User: The target is an HTH cro/C1-type domain-containing protein.

Target sequence: MGRMVRTPLTPEERERGERLGLLLREARGGRSMAEVAAAAGVSAETLRKIETGRAPTPAFFTVAALAGALGLSMDDLVARCALVPV

Starting nanobody, numbered sequentially: QVQLQESGGGLVQAGGSLRLSCAASAAISSFFLTGWYRQAPGKERAAAAAAFGGRGTWAADSVKGRFTISRDNAKNTVYLQMNSLKPEDTAVYYCAAALDGKAGKWYWGQGTQVTVSS

Backbone model:
Amino acid sequence: MGRMVRTPLTPEERERGERLGLLLREARGGRSMAEVAAAAGVSAETLRKIETGRAPTPAFFTVAALAGALGLSMDDLVARCALVPV
Amino acid sequence: QVQLQESGGGLVQAGGSLRLSCAASAAISSFFLTGWYRQAPGKERAAAAAAFGGRGTWAADSVKGRFTISRDNAKNTVYLQMNSLKPEDTAVYYCAAALDGKAGKWYWGQGTQVTVSS
Repeated sequence: MGRMVRTPLTPEERERGERLGLLLREARGGRSMAEVAAAAGVSAETLRKIETGRAPTPAFFTVAALAGALGLSMDDLVARCALVPV
Repeated sequence: QVQLQESGGGLVQAGGSLRLSCAASAAISSFFLTGWYRQAPGKERAAAAAAFGGRGTWAADSVKGRFTISRDNAKNTVYLQMNSLKPEDTAVYYCAAALDGKAGKWYWGQGTQVTVSS
């Protein structure tokens, strides 16, 4: 094992994850976490961590499932998370 | 085409406040994203604050708690309220607006200088 067990996220990676969580929370609106999480095939606890930025690097297919449940375009999510054109 | 015009920049003492305004030629309620970006001398342009199509807003850690982006849809104007200013906030501030994520649908103002003296 020639590398660290865990490398800290860069400021950009952390901030990008916070923006993702914000965008998903706003899209969820008044719908319950349990309803959206079930539709996306994740636990409500996983969704809570993502929305609050505590899981700032969710797996790609997790994000894709959440976007589908919330009616969001993946291209639009990426651009908003990056804050630059894609 | 969307045209953006910034105003409100200037010279201010450290600890002071400024409000930047960005007048848009199109309805800002429909924008995919609006944002304030800044470029300090010798640095790359970086996002300071952003507002998404809904009510969500974001600010970079370096300005969080001090800078607030807001919108007035009736005036087609985006604001950046800048409080507790520091010399390191000195930069050219640019307003940006996007109709979607593609480069050809992103529009930029010409920039307004903010200078914070100690």

Model: All structures and binding effects here are computed predictions, not experimental results.

User: What does A50Y+W106M do to the nanobody?

Model: It is predicted to diminish binding sharply. A50 in CDR2 and W106 in CDR3 both touch target L83, with W106 also covering V84 and P85. Tyrosine may crowd this patch while methionine covers less, but no reliable pose emerges to show new contacts.

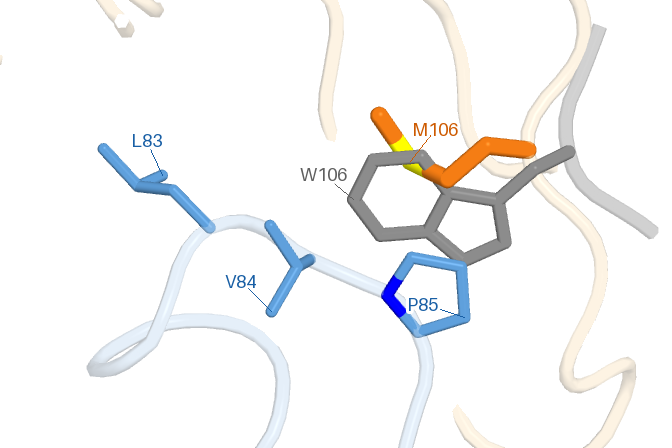
W106M overlaid on the starting pose near target L83, V84 and P85, with the old side chain gray, the new orange and the target blue. Here and below, any dashes link polar atoms that lie close in one sampled model; the description keeps to bonds found in a majority of the models.

User: And F52M+A103Y?

Model: Predicted binding diminishes greatly, with no dependable pose. F52 in CDR2 lies against target R19, L22, L23, R80 and L83, and A103 in CDR3 meets P85. Flexible methionine may replace the flat ring poorly, or tyrosine may be too bulky.

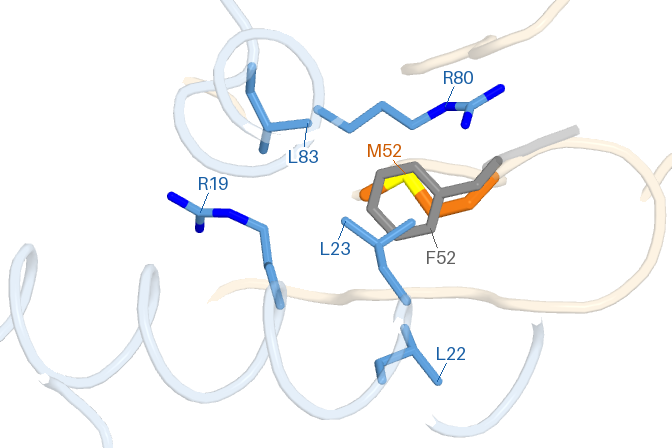
F52M overlaid near target R19, L22, L23, R80 and L83.

User: What about F52L+W106L?

Model: This mutant is also predicted to diminish binding severely, and its placement is uncertain. Both rings that touch target L83 become smaller leucines, suggesting that hydrophobicity alone is not enough.

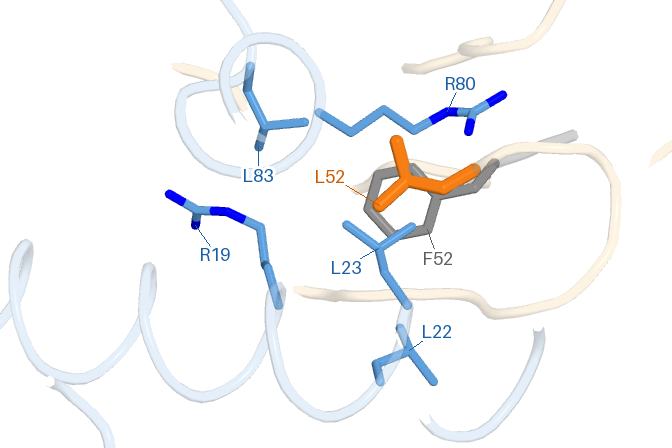
F52L overlaid near target L22, L23 and L83.

User: How does L33Y+W58M fare?

Model: A steep drop in binding is predicted, without a trustworthy pose. L33 in CDR1 touches target R80 and L83, while W58 in CDR2 spans target E15, R19 and L83. Added bulk at the first or lost surface at the second could be responsible.

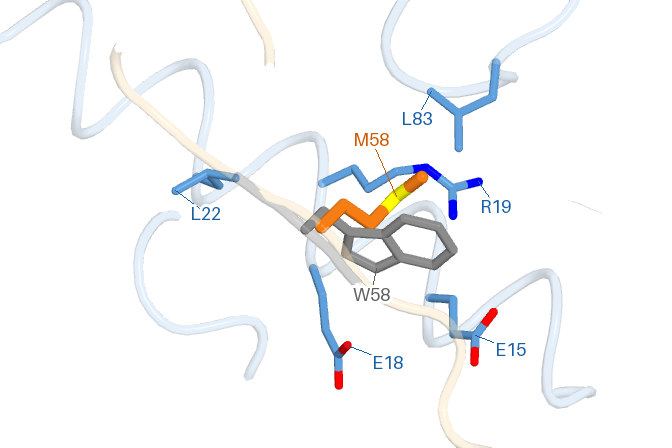
W58M overlaid near target E15, R19 and L83.

User: What happens with G56Y+W58E?

Model: Modelled binding diminishes sharply, and the pose is unresolved. G56 in CDR2 only grazes target L22 and E26. Tyrosine adds a large ring there, while glutamate replaces W58's packing surface with a negative charge near target E15 and E18.

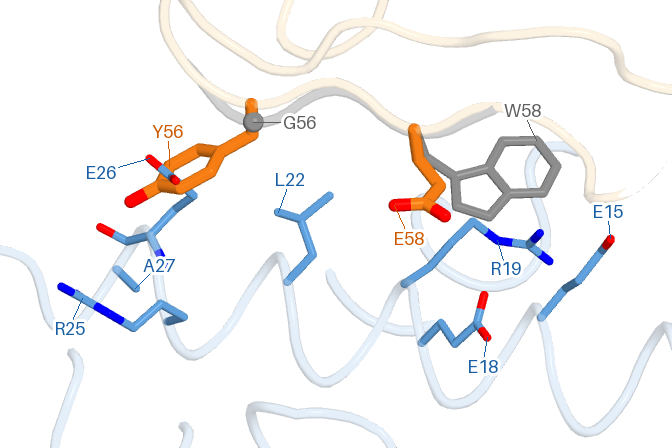
G56Y+W58E overlaid near target E15, E18, R19, L22 and E26.

User: And G56K+W58Y?

Model: The pair is predicted to diminish binding greatly. Lysine could in principle pair with target E26, and tyrosine keeps position 58 aromatic, but no convincing complex supports either idea.

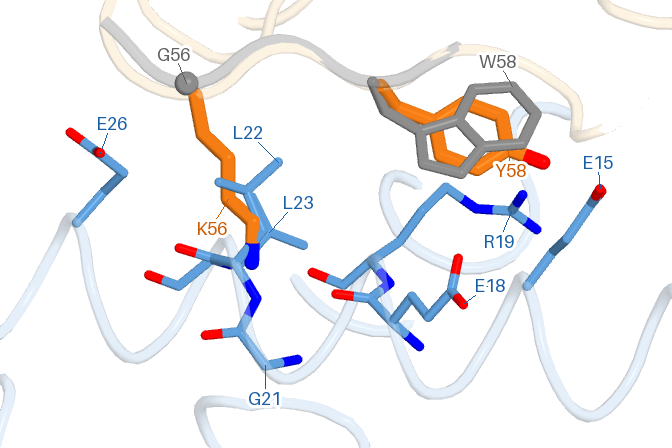
G56K+W58Y overlaid near target E15, R19, L22 and E26.

User: What about G53Y+W58Y?

Model: Again, expected binding diminishes steeply, with no settled pose. G53 in CDR2 only brushes target R80. Every mutant replacing W58 has lost ground, hinting that its broad double ring matters, though each carries a second mutation.

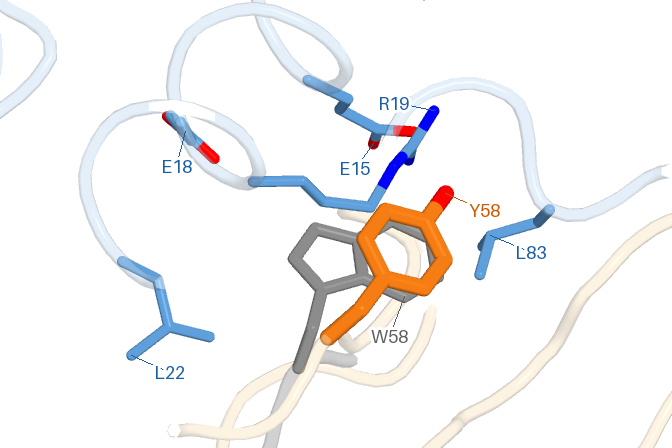
W58Y overlaid near target E15, R19 and L83.

User: What does A50I+R55Y do?

Model: It is predicted to diminish binding severely and cannot be placed reliably. Branched isoleucine may not fit where A50 meets target L83. Tyrosine also removes the positive charge of CDR2's R55, which lies marginally against target E26.

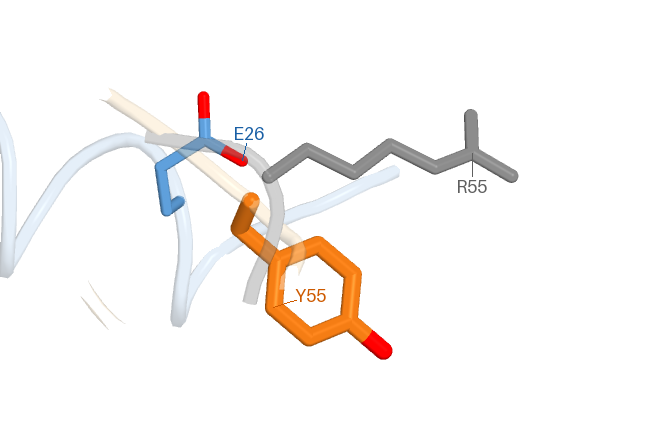
R55Y overlaid near target E26.

User: And A50F+G101Q?

Model: Binding diminishes greatly in the prediction, leaving no credible pose. Phenylalanine may crowd target L83. G101 in CDR3 makes a backbone-to-backbone hydrogen bond with target V86, and glutamine could restrict the loop's shape.

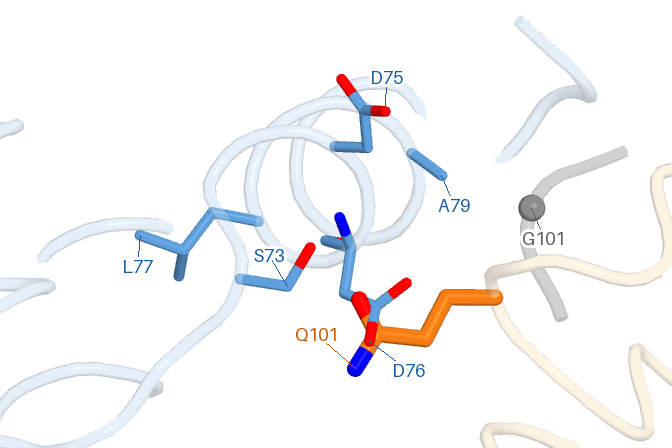
G101Q overlaid near target D75, D76 and A79.

User: How about F32R+G56E?

Model: A large loss of binding is predicted, with the pose in doubt. F32 in CDR1 rests on target D76, A79 and R80, its backbone hydrogen-bonding to R80. The mutations may set like charges together: arginine near target R80, and glutamate near target E26.

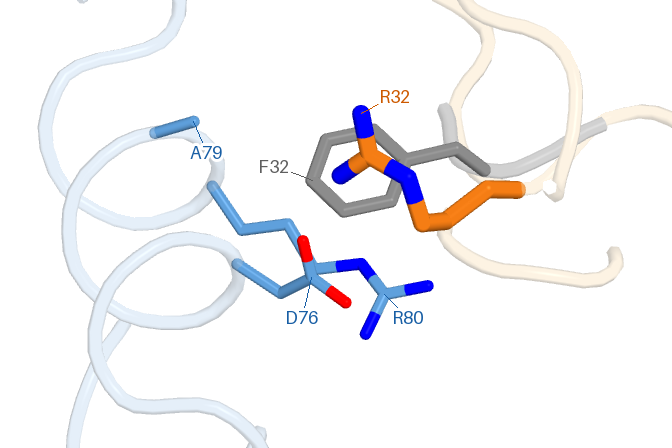
F32R overlaid near target D76, A79 and R80.

User: What about F52T+G101S?

Model: This mutant is predicted to diminish binding sharply and has no firm placement. Small, polar threonine probably cannot span the target leucines that F52 covers, although losing glycine's flexibility at 101 may contribute.

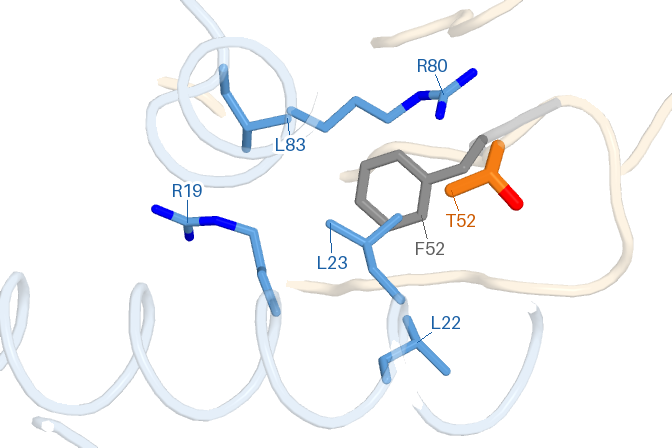
F52T overlaid near target L22, L23 and L83.

User: And F32H+F52T?

Model: Computed binding again diminishes greatly, without a dependable pose. The two phenylalanines flanking target R80 both become smaller and more polar, plausibly eroding the packing on its long side chain.

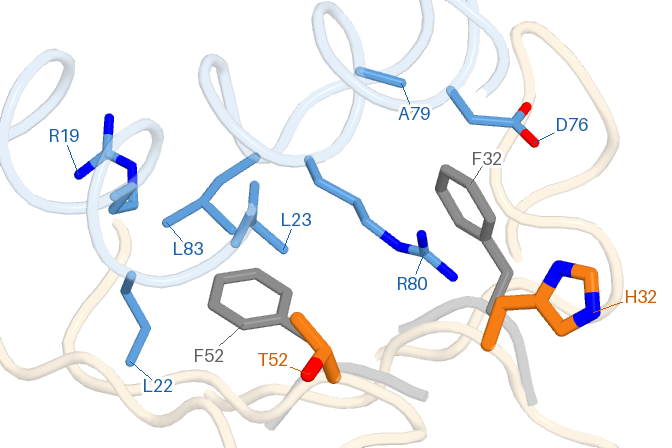
F32H+F52T overlaid near target L22, D76, A79, R80 and L83.

User: What happens with F32W+L33M?

Model: The prediction is severely diminished binding, with no clear pose. Both residues stay hydrophobic, so shape may be the problem where CDR1 meets target A79, R80 and L83.

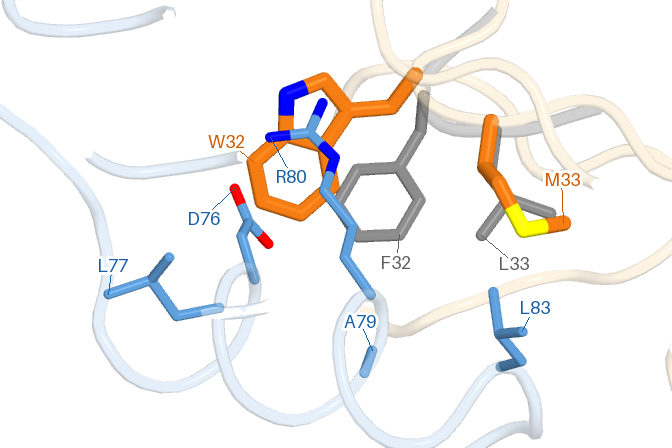
F32W+L33M overlaid near target D76, A79, R80 and L83.

User: How does A50N+G56A fare?

Model: It is predicted to diminish binding steeply, and its position is unresolved. Asparagine puts a polar amide beside hydrophobic target L83, which may be costly. Alanine adds only a methyl group near target L22 and E26.

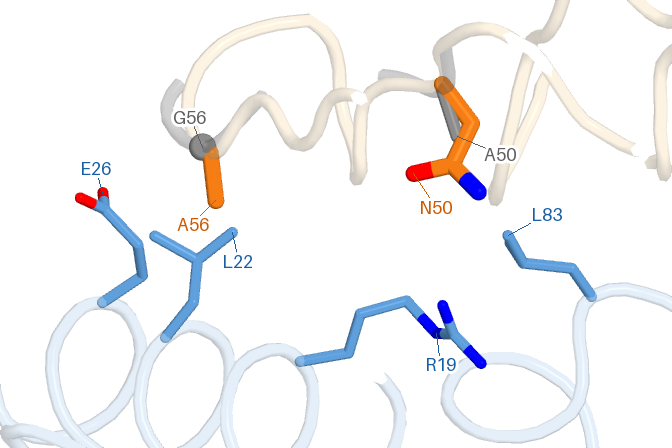
A50N+G56A overlaid near target L22, E26 and L83.

User: And F52Y+T57L?

Model: Predicted binding diminishes greatly, and no reliable complex appears. Tyrosine keeps the ring at 52 but adds a hydroxyl among the target's leucines. Leucine enlarges CDR2's T57, which only skims target L22. Either could disturb the fit.

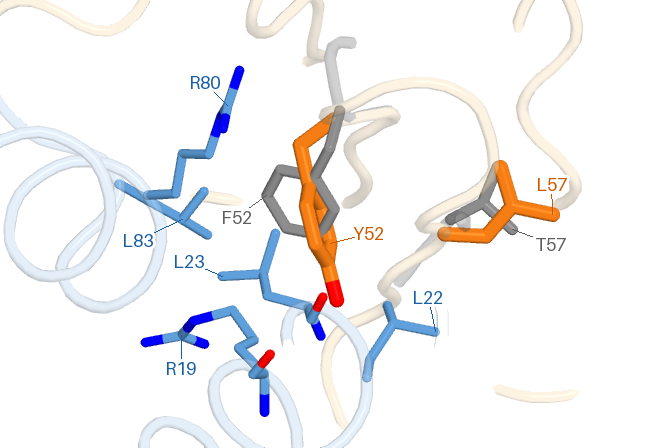
F52Y+T57L overlaid near target R19, L22, L23, R80 and L83.

User: What about R55D+T57S?

Model: This mutant is predicted to diminish binding, though less drastically, so the starting design remains the running best. Positions 55 and 57 still only graze target E26 and L22. Elsewhere, F52 loses target L83, G101 its hydrogen bond to V86, and A103 its contact with P85. Aspartate near E26 may be unfavorable, but the local contacts don't explain those losses.

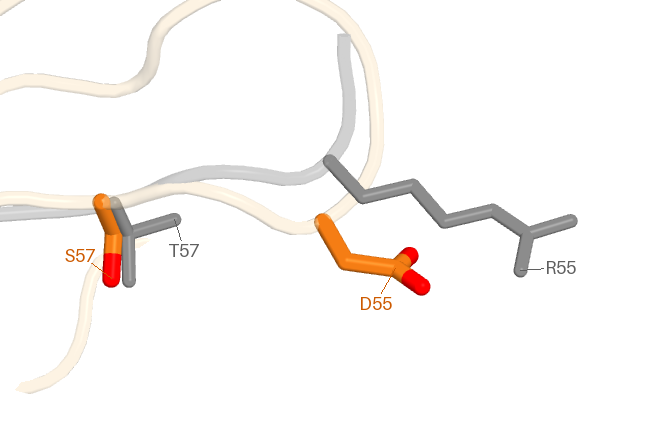
R55D+T57S, with the old binder overlaid on the new pose and no target residue close enough to draw.

User: What does L33I+G56S do?

Model: It is predicted to boost binding and becomes the running best. I33 keeps leucine's contacts with target R80 and L83. S56 now packs against target E26 and hydrogen-bonds to it through both backbone and side chain. F52 gains a backbone hydrogen bond to target R80, and W58 takes over its contact with L22. The G101 and A103 contacts disappear, so they seem dispensable. The grip on E26 may explain the gain, but neither mutation is tested alone.

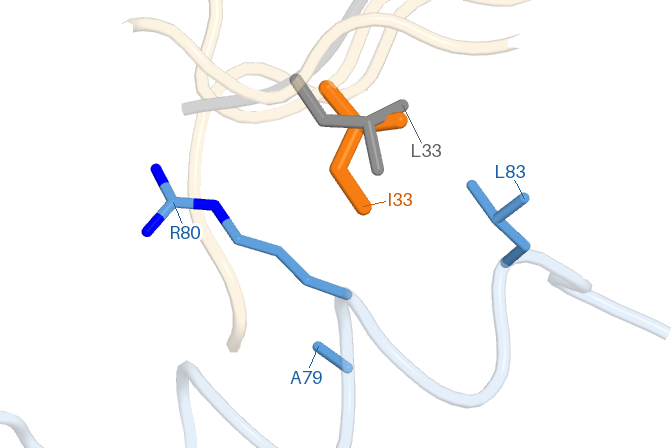
L33I beside target A79, R80 and L83.

User: Building on that, what about A50G+R55K?

Model: Against the running best, it is predicted to diminish binding sharply, with no trustworthy pose. Glycine removes the methyl touching target L83, so position 50 may tolerate neither growth nor shrinkage. R55's backbone hydrogen-bonds to target E26, which lysine could in principle preserve.

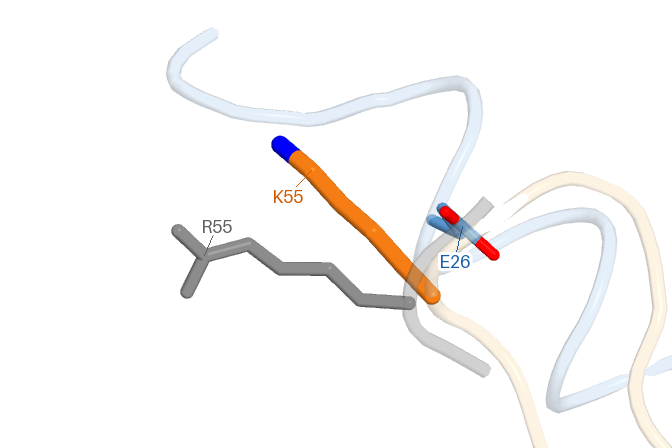
R55K overlaid on the running best's pose near target E26.

User: And G54L+S56A, also on the running best?

Model: A further boost in binding is predicted, and both mutations are kept. Position 54 in CDR2, previously just brushing target E26, now makes a backbone hydrogen bond to it. A56 loses serine's side-chain bond but keeps the backbone bond and packing, so the hydroxyl appears unnecessary. F52 regains target L22, while W58 adds packing and a hydrogen bond with target E18. Replacing G54 may steady the loop, though the two effects can't be separated. Alanine's fit here also points to A50N as the likelier culprit in A50N+G56A.

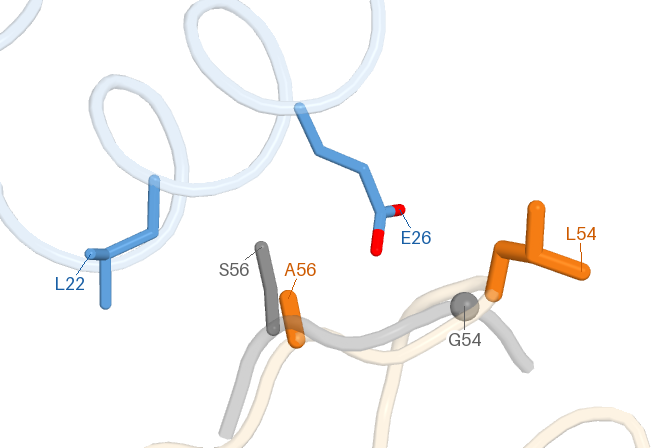
G54L+S56A beside target L22 and E26.

User: Which design is best overall, and what does this target want?

Model: The best carries L33I+G54L+G56A. It is predicted to boost binding greatly over the start, with moderate confidence in the modelled interface.

Final sequence: QVQLQESGGGLVQAGGSLRLSCAASAAISSFFITGWYRQAPGKERAAAAAAFGLRATWAADSVKGRFTISRDNAKNTVYLQMNSLKPEDTAVYYCAAALDGKAGKWYWGQGTQVTVSS

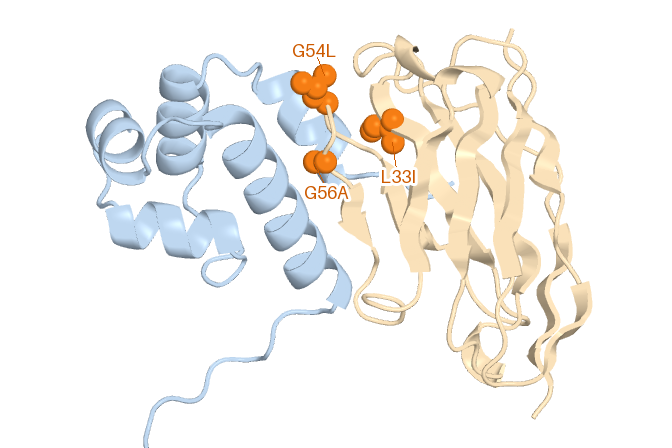
The final complex, with the target pale blue, the binder pale orange and the changed side chains as orange spheres.

The predictions favor hydrophobic packing around target L83 from binder I33, A50, F52 and W106, with framework Y37 hydrogen-bonding to its backbone. They favor keeping phenylalanine at 32 and 52 around target R80, and tryptophan at 58 across target E15, E18, R19 and L22. Binder positions 54 to 56 hold target E26 through their backbone, with a small alanine or serine suiting 56. Framework D61 and K64 supply salt bridges to target R14 and E18.

The predictions disfavor replacing those aromatic residues, resizing A50, putting bulky or charged side chains at 56, and making 55 acidic. Because every mutant pairs two mutations, these preferences remain inferences.